# Changing a minibinder against TsaE, one trial at a time

The target is the tRNA threonylcarbamoyladenosine biosynthesis protein TsaE from Roseibacillus ishigakijimensis.

Target sequence: MEFQIFCPTAEKLVREAELFAQKLAPGSVVALVGGLGMGKTHWTKGVLSGLGSPEVVTSPTFSLLQEYSGGSLPVFHFDLYRLQHEAEVLNLGWDDYLEAGGVVVAEWADLFPDLFPPETIWLEIREKDGGREVRTRMQP

Starting binder sequence: SPPNRENLTKEELLQWVKELYAHVQQDAIETEEFQEFQFARMREEAAGSEEGLAEVAEKRKAFYEEEEQNKKQAKREYEQMMEEAENAQ

The predicted pose of the binder on its target:
Amino acid sequence: MEFQIFCPTAEKLVREAELFAQKLAPGSVVALVGGLGMGKTHWTKGVLSGLGSPEVVTSPTFSLLQEYSGGSLPVFHFDLYRLQHEAEVLNLGWDDYLEAGGVVVAEWADLFPDLFPPETIWLEIREKDGGREVRTRMQP
Amino acid sequence: SPPNRENLTKEELLQWVKELYAHVQQDAIETEEFQEFQFARMREEAAGSEEGLAEVAEKRKAFYEEEEQNKKQAKREYEQMMEEAENAQ
């Protein structure tokens, strides 16, 4: 899967994430890369919406992992920002979630790139021209 | 690169806790923006239905009540982490 999309608004970013979600399959792994405020959370919530999740998605405070089961595929949402060691990610059951047949979405995934399987969809979200660019990356 | 807090000075640890809280606050901003997009869609779908519009308003109220509690909890956790960092070596 390869694309590069310009999103002039947060609403466009969410809508593109909803369309992107339609291409996901059981076992898909989505790794989000981008600085603070680039829209990783918007993208994640768009993916959940695109899979038809009825769950109200609230602001994670210090959440490391949340599971969403109400859509067409289960979604395992990781935020790796506050973790220091790969062992902490593994202790959350990372390997089990990779094998559970749902969609893994990981924010700040480039903090632990060696944990991600080769088929991972790496997405970079960066500032461009007053909006956001979302593009696939070949590697973390 | 992954942070290694074992090597941080006290001042660096305090700064890291502040940065973690800023991350949490930004995520809340994005969550609210996302949810407002969804409420706008719901209002559009309910156009012409007084009962439907009232239902959206009720869901919006419930969302912000929960968000207020989440923000209070995040602030308590931030304050606890700051205190622990101040009291560390």

Every structure and every outcome described here is computed; none has been measured in a laboratory.

## Trial 1: F34M + E77Y

What happens when the binder's Phe34, in helix 1, becomes Met and its Glu77, in helix 2, becomes Tyr?

Result: F34M + E77Y is predicted to impair binding, so the starting design remains the running best. There, Phe34 lies against the target's Val14, Lys45 and Ser49, while Glu77 rests on the target's Phe62. The model does not settle on a reliable placement for the variant, so the new contacts cannot be read. Met lacks the aromatic ring of Phe and may fill that site less well, but the trial does not separate the two changes.

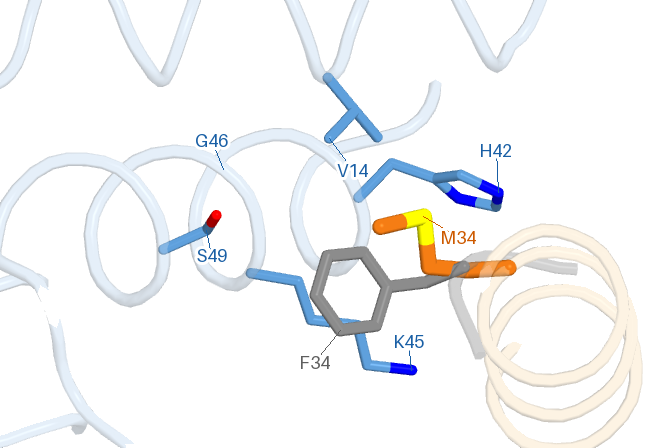
Close-up of F34M with the target's Val14, His42, Lys45, Gly46 and Ser49; the old side chain is gray, the new one orange and the target's residues blue. In every panel, a dashed line is a polar contact in that particular model; the description keeps to bonds found in a majority of the models.

## Trial 2: F37A + E77V

Can the binder do with less bulk at position 37, near the end of helix 1, if Glu77 in helix 2 also becomes Val?

Result: with F37A + E77V the modelled interaction gets weaker, and neither change is kept. Phe37 in the running best covers the target's Ala10 and Glu11, and Glu77 again touches Phe62. No dependable pose emerges for the variant. Ala is much smaller than Phe, so a loss of nonpolar contact is a likely contributor, though the change at 77 may matter too.

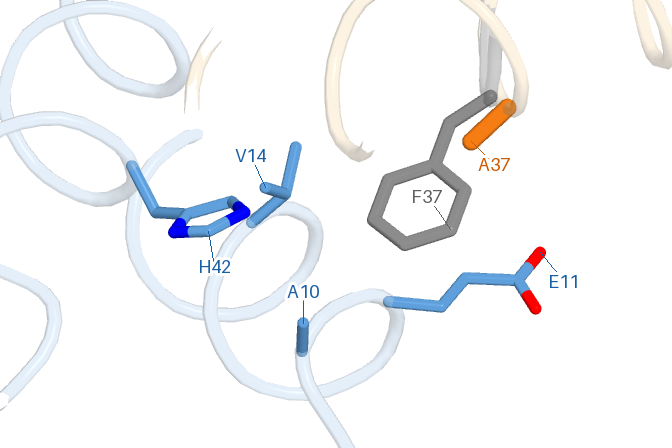
Close-up of F37A, with the variant laid onto the earlier design's pose, beside the target's Ala10, Glu11, Val14 and His42.

## Trial 3: E30F + E77Q

What if Glu30, in the middle of helix 1, is exchanged for Phe while Glu77 in helix 2 becomes Gln?

Result: the predicted effect of E30F + E77Q is negative, and the running best is still the starting design. Its Glu30 sits against the target's Thr41 and His42, and its side chain hydrogen-bonds to both the backbone and the side chain of His42. Phe has no side-chain group that can replace those hydrogen bonds, which may explain part of the result. The variant's own contacts are too uncertain to describe, and the share due to E77Q is unknown.

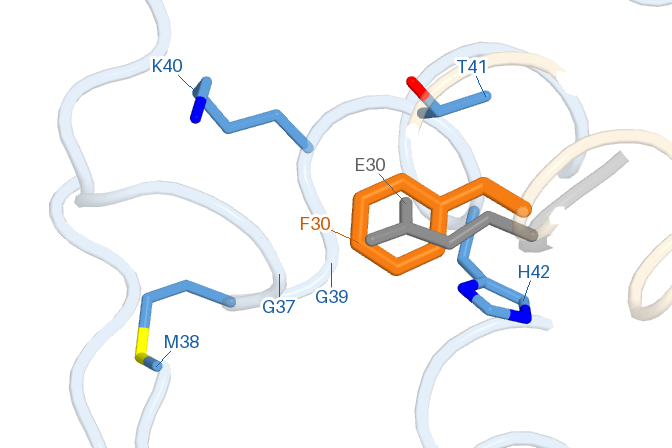
Close-up of E30F, with the variant laid onto the earlier design's pose, beside the target's Gly37, Met38, Gly39, Lys40, Thr41 and His42.

## Trial 4: P3R + W16F

How does the binder respond when Pro3, in the loop before helix 1, becomes Arg and Trp16, in helix 1, becomes Phe?

Result: P3R + W16F is predicted to improve binding, and both changes carry forward into a new running best. Pro3 makes only marginal contact with the target's Gln84. Arg3 lies against Gln84 and Leu111, and its side chain hydrogen-bonds to the backbone of Tyr81. At position 16, Trp rests on the target's Arg82, whereas Phe has only slight contact with Tyr81 and Arg82. The visible gains are therefore at position 3, where a long, polar side chain can reach a partner that Pro cannot, but the trial does not isolate either change.

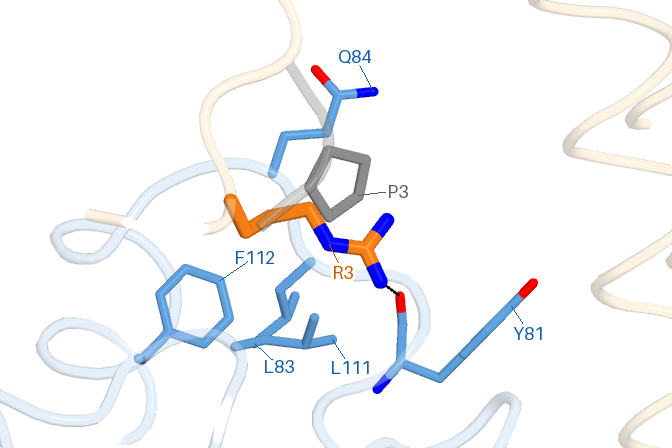
Close-up of P3R, with the old binder laid onto the new pose, beside the target's Tyr81, Leu83, Gln84, Leu111 and Phe112.

## Trial 5: F16M + E30F

Does helix 1 tolerate Met at position 16 together with Phe at position 30?

Result: F16M + E30F makes the modelled interaction much weaker, so the running best keeps Phe16 and Glu30. Met16 has no lasting contact with the target. Glu30 had hydrogen bonds to the backbone of Thr41 and His42 and to the His42 side chain; Phe30 merely grazes Gly37 and His42. The whole pose shifts as well: the binder's His23 loses its hydrogen bond to the target's Asp79, and Gln26 leaves Leu36 and Gly37, while Tyr21 gains contact with Phe62. Replacing a charged, hydrogen-bonding side chain with a nonpolar one probably contributes, but F16M is part of the same result.

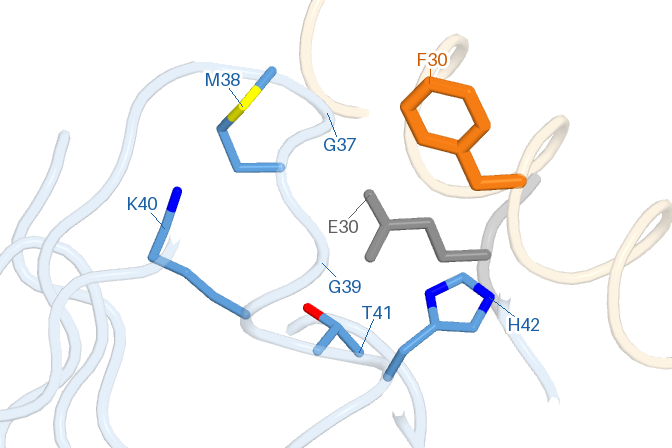
Close-up of E30F beside the target's Gly37, Met38, Gly39, Lys40, Thr41 and His42.

## Trial 6: R3W

With Arg3 now in the N-terminal loop, would a large aromatic side chain serve as well there?

Result: R3W, tried alone, is predicted to impair binding severely, and Arg3 stays. In the running best, Arg3 hydrogen-bonds to the backbone of the target's Tyr81 and lies along Gln84 and Leu111. The pose with Trp is not reliable enough to show what replaces those contacts. Trp is bulky but lacks Arg's charge and has less capacity for hydrogen bonds, which may be why size alone does not compensate.

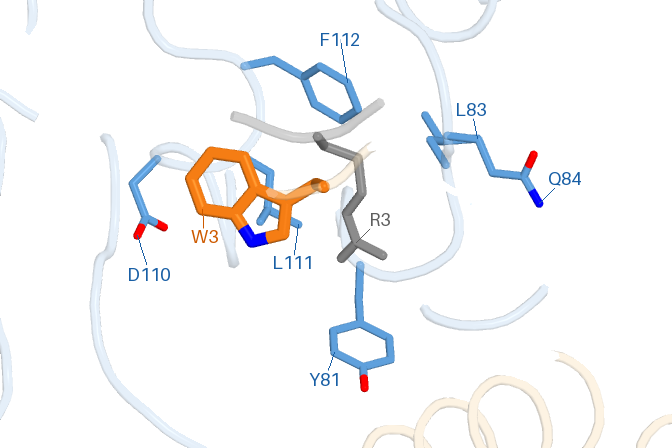
Close-up of R3W, with the variant laid onto the earlier design's pose, beside the target's Tyr81, Leu83, Gln84, Asp110, Leu111 and Phe112.

## Trial 7: E30S + R41Y

What if two charged residues of helix 1 become neutral, Glu30 as Ser and Arg41 as Tyr?

Result: a large negative effect is predicted for E30S + R41Y, which leaves the running best as it was. Glu30 holds the target's Thr41 and His42 through contact and hydrogen bonds, and Arg41 forms a salt bridge with the target's Glu18. Neither Ser nor Tyr carries a charge, so that salt bridge cannot survive the change. The variant's placement is uncertain, and the two losses cannot be weighed against each other.

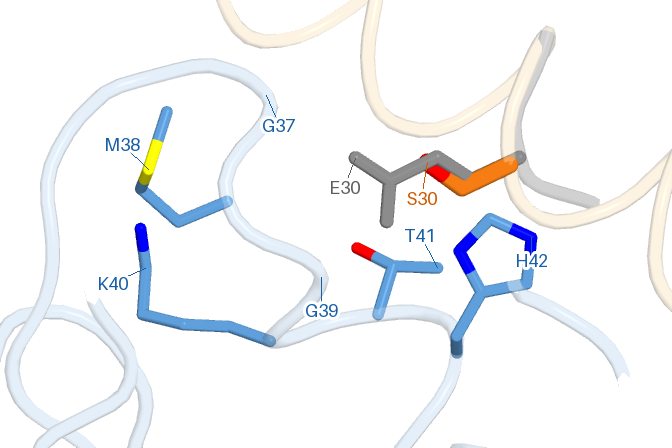
Close-up of E30S, with the variant laid onto the earlier design's pose, beside the target's Gly37, Met38, Gly39, Lys40, Thr41 and His42.

## Trial 8: R41E

What does reversing the charge at position 41, in helix 1, do by itself?

Result: R41E weakens the modelled interaction greatly, and Arg41 is retained. Arg41 pairs with the target's Glu18 in a salt bridge. Glu in its place would bring a negative charge toward another negative charge, a plausible cause of the decline. The model gives no trustworthy pose in which to check this.

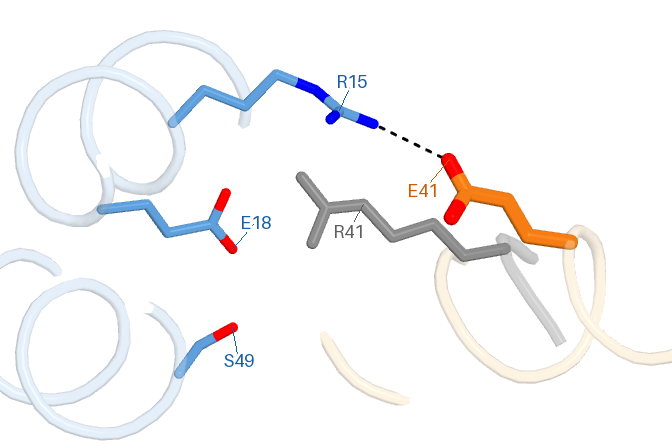
Close-up of R41E beside the target's Arg15, Glu18 and Ser49.

## Trial 9: P2I + F37Y

Can Ile replace Pro2 in the N-terminal loop while Tyr replaces Phe37 in helix 1?

Result: binding is predicted to suffer badly from P2I + F37Y, so Pro2 and Phe37 both remain. Pro2 touches the target's Leu111, and Phe37 covers Ala10, Glu11 and Val14. Tyr keeps the aromatic ring but adds a polar hydroxyl, which may suit this partly nonpolar site less well. That remains tentative, because the new pose is unreliable and P2I was made at the same time.

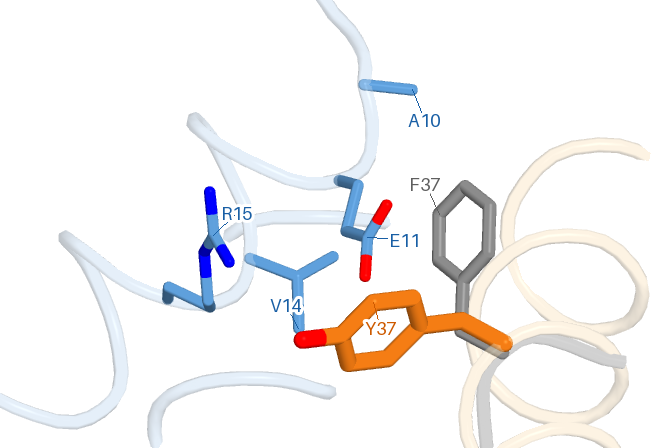
Close-up of F37Y, with the variant laid onto the earlier design's pose, beside the target's Ala10, Glu11, Val14 and Arg15.

## Trial 10: E67D

Does shortening an acidic side chain in helix 2, Glu67 to Asp, make any difference?

Result: the predicted effect of E67D is positive, and Asp67 joins the running best. Neither Glu67 nor Asp67 keeps a steady contact with the target, so the benefit is not explained at the changed site. Elsewhere, the binder's Gln38 gains a hydrogen bond to the target's Arg15 and Phe63 gains contact with Val57, while Pro2 loses Leu111. These shifts accompany the change, but they do not establish its cause.

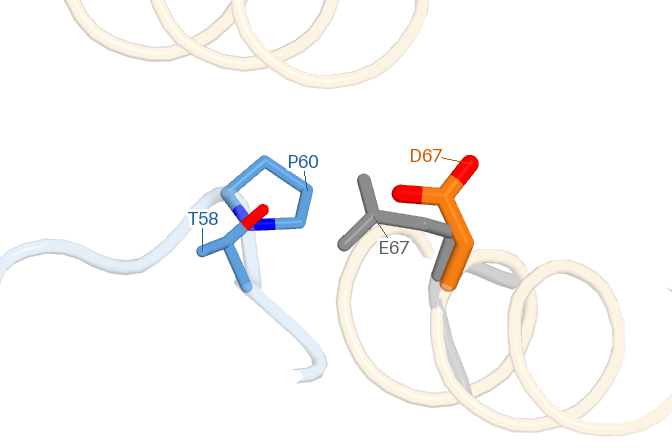
Close-up of E67D beside the target's Thr58 and Pro60.

## Trial 11: F34R + N70Q

What follows from placing Arg at position 34 in helix 1 and lengthening Asn70 in helix 2 to Gln?

Result: F34R + N70Q is predicted to impair binding by a wide margin; the running best does not change. Phe34 sits against the target's Val14, Lys45 and Ser49, and Asn70 against Thr61. Arg would bring a positive charge near the positively charged Lys45, an unfavorable pairing that may contribute. The model offers no firm pose for the variant, and the effect of N70Q is not isolated.

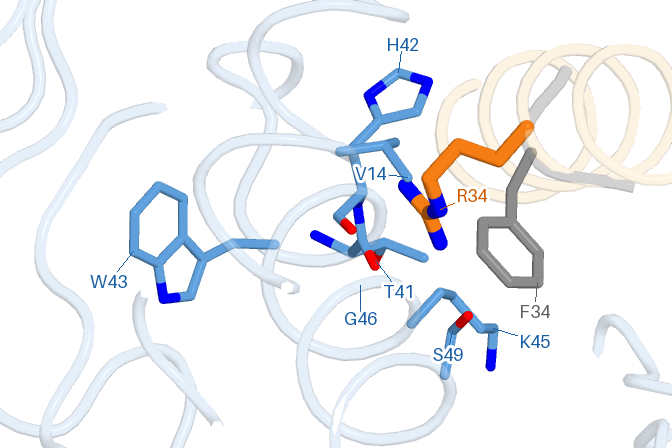
Close-up of F34R, with the variant laid onto the earlier design's pose, beside the target's Val14, Thr41, His42, Trp43, Lys45, Gly46 and Ser49.

## Trial 12: R41L

Could a nonpolar side chain do the work of Arg41 in helix 1?

Result: with R41L alone, the modelled interaction becomes far weaker, and the change is dropped. Arg41 touches the target's Arg15, despite their like charges, and forms a salt bridge with Glu18. Leu has no charge with which to keep that bridge, the simplest reading of the decline, although its pose is too uncertain to confirm it.

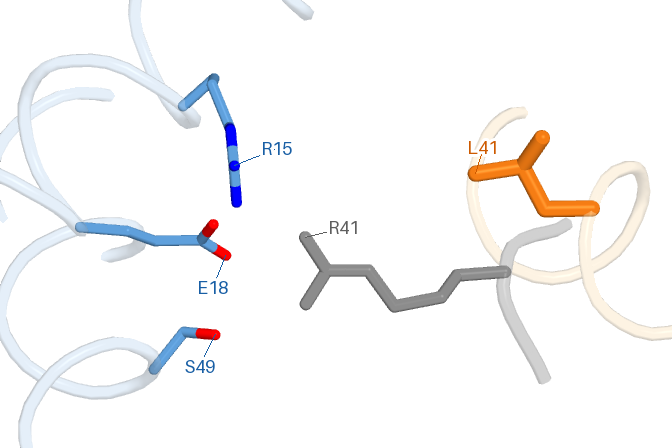
Close-up of R41L beside the target's Arg15, Glu18 and Ser49.

## Trial 13: E77F

Glu77 in helix 2 lies near an aromatic residue of the target, so what does Phe do there on its own?

Result: E77F is predicted to impair binding, and Glu77 stays in the running best. Both Glu77 and Phe77 rest on the target's Phe62. With Phe, the binder's Pro2 regains Leu111 and Asp27 gains a hydrogen bond to Ser59, while Asn70 loses Thr61. The contacts do not explain the poorer outcome.

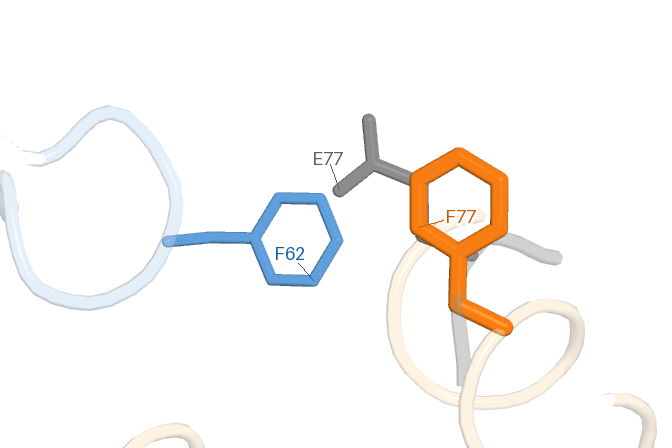
Close-up of E77F beside the target's Phe62.

## Trial 14: R41Y + F63Q

What if Arg41 in helix 1 becomes Tyr while Phe63, at the start of the helix 2 contacts, becomes Gln?

Result: R41Y + F63Q has a strongly negative predicted effect, so neither change is adopted. Tyr41 finds no steady partner, and Arg41's salt bridge with the target's Glu18 is gone. Gln63 touches Val56, where Phe63 touched Val57. The pose also moves: Gln26 loses Gly37, and Glu30 loses its contact with Thr41 and its hydrogen bond to that residue's backbone. Loss of the charge at 41 is a likely factor, but F63Q may share in the effect.

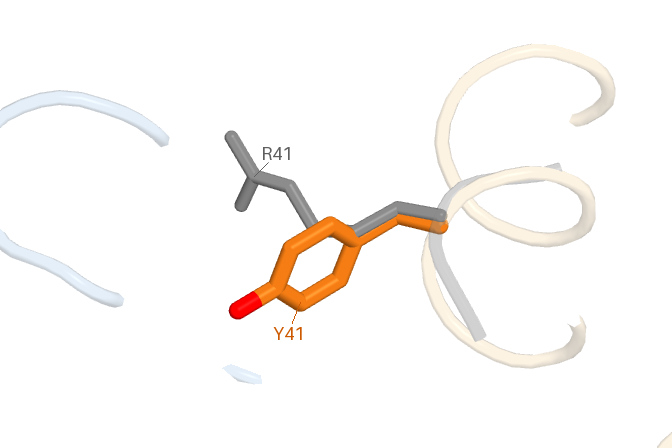
Close-up of R41Y, with the old binder laid onto the new pose; no target residue is close enough to be drawn.

## Trial 15: D27H + K71H

How does the binder fare with His at two positions, replacing Asp27 in helix 1 and Lys71 in helix 2?

Result: D27H + K71H is predicted to improve binding, and both His residues enter the running best. Asp27 has one hydrogen bond, to the target's Thr41. His27 hydrogen-bonds to Thr41, Asp79 and Glu107, and also lies against Asp79. His71 touches Pro60, where Lys71 had no steady contact. Thr31 gains Val57, while Phe63 loses Val57 and Asn70 loses Thr61. Removing a negative charge near the acidic Asp79 and Glu107 probably helps, but the trial does not divide the credit between the two changes.

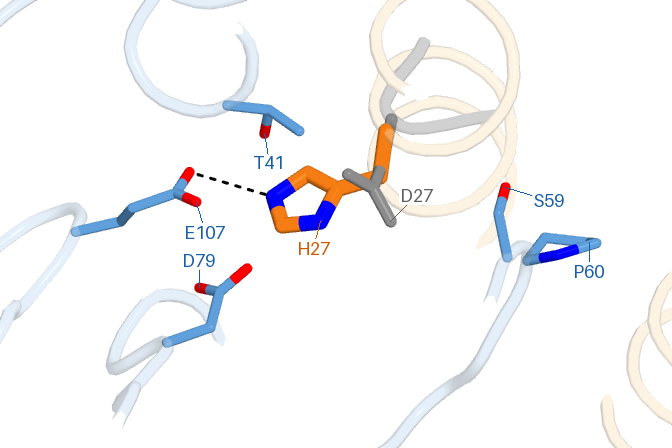
Close-up of D27H beside the target's Thr41, Ser59, Pro60, Asp79 and Glu107.

## Trial 16: Q26L + Q38M

Can two polar Gln residues of helix 1 give way to nonpolar ones, Leu at 26 and Met at 38?

Result: Q26L + Q38M leaves the modelled interaction far weaker, and the running best keeps both Gln residues. Leu26 still touches the target's Leu36 and Gly37, as Gln26 did. Gln38 hydrogen-bonds to Ser49, whereas Met38 has only faint contact with Glu18 and Ser49. His27 gains contact with Ser59 and Glu30 a hydrogen bond to Thr41, but Tyr21 loses Phe62, and Val24 and Ala28 both lose Pro60. Met cannot replace Gln38's hydrogen bond, which may matter, though the changes are not separated.

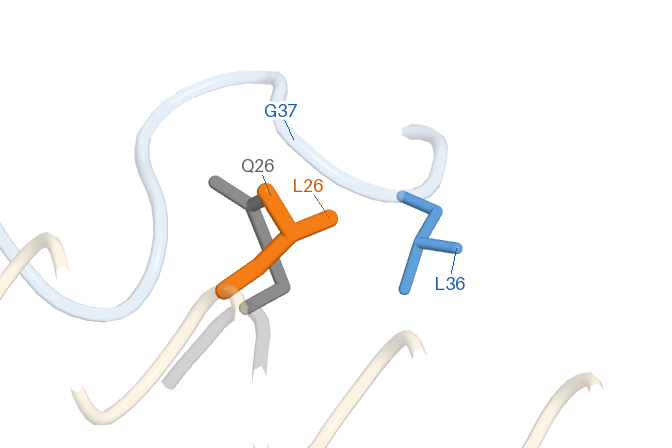
Close-up of Q26L beside the target's Leu36 and Gly37.

## The overall best design

Which design finishes ahead? It is the one from trial 15, carrying P3R, W16F, E67D, D27H and K71H, and its predicted binding is far stronger than that of the starting design.

Final binder sequence: SPRNRENLTKEELLQFVKELYAHVQQHAIETEEFQEFQFARMREEAAGSEEGLAEVAEKRKAFYEEDEQNHKQAKREYEQMMEEAENAQ

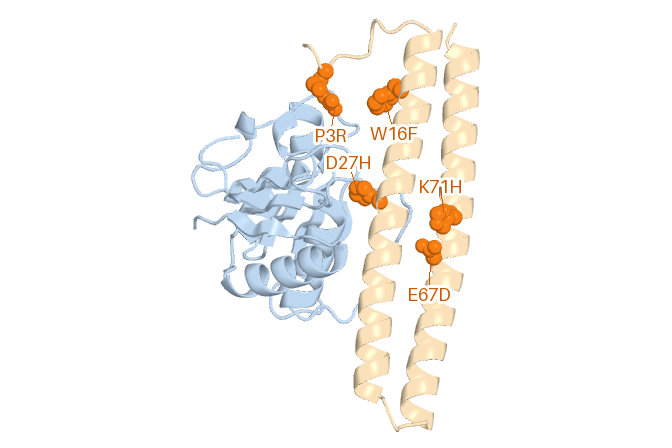
The whole final complex, with the target in pale blue, the binder in pale orange and the side chains that differ from the start as orange spheres.

## What this target wants from a binder

Which positions carry the interface, and what does each need? The clearest preference is for Arg at 41, facing the target's Glu18. Glu and Leu each do far worse there alone, and Tyr appears only in pairs that also do far worse. The predictions favor a positive charge here, not a neutral or acidic side chain.

At position 30, they favor Glu, which can hydrogen-bond around Thr41 and His42. Phe and Ser both accompany poorer outcomes, though always alongside another change. At position 3, Arg is strongly preferred to Trp; its advantage over Pro is less certain because P3R came with W16F. His27 suits the acidic surroundings of Asp79 and Glu107, but its benefit is shared with K71H.

Phe seems to suit positions 34 and 37, which face Val14 and its neighbors. Met and Arg at 34, and Ala and Tyr at 37, all come with weaker predicted binding, but never as lone changes. Keeping Gln at 26 and 38 is also the safer choice, with the same reservation.

What should be avoided? Adding nonpolar bulk simply because a neighbor is aromatic is one risk: Phe at 77 keeps its contact with Phe62 yet does worse alone. Glu77 is favored for reasons the contacts do not show, as is Asp over Glu at 67. The predictions therefore favor matching charge and hydrogen bonding to the target's surface, while keeping Phe where helix 1 meets the region around Val14.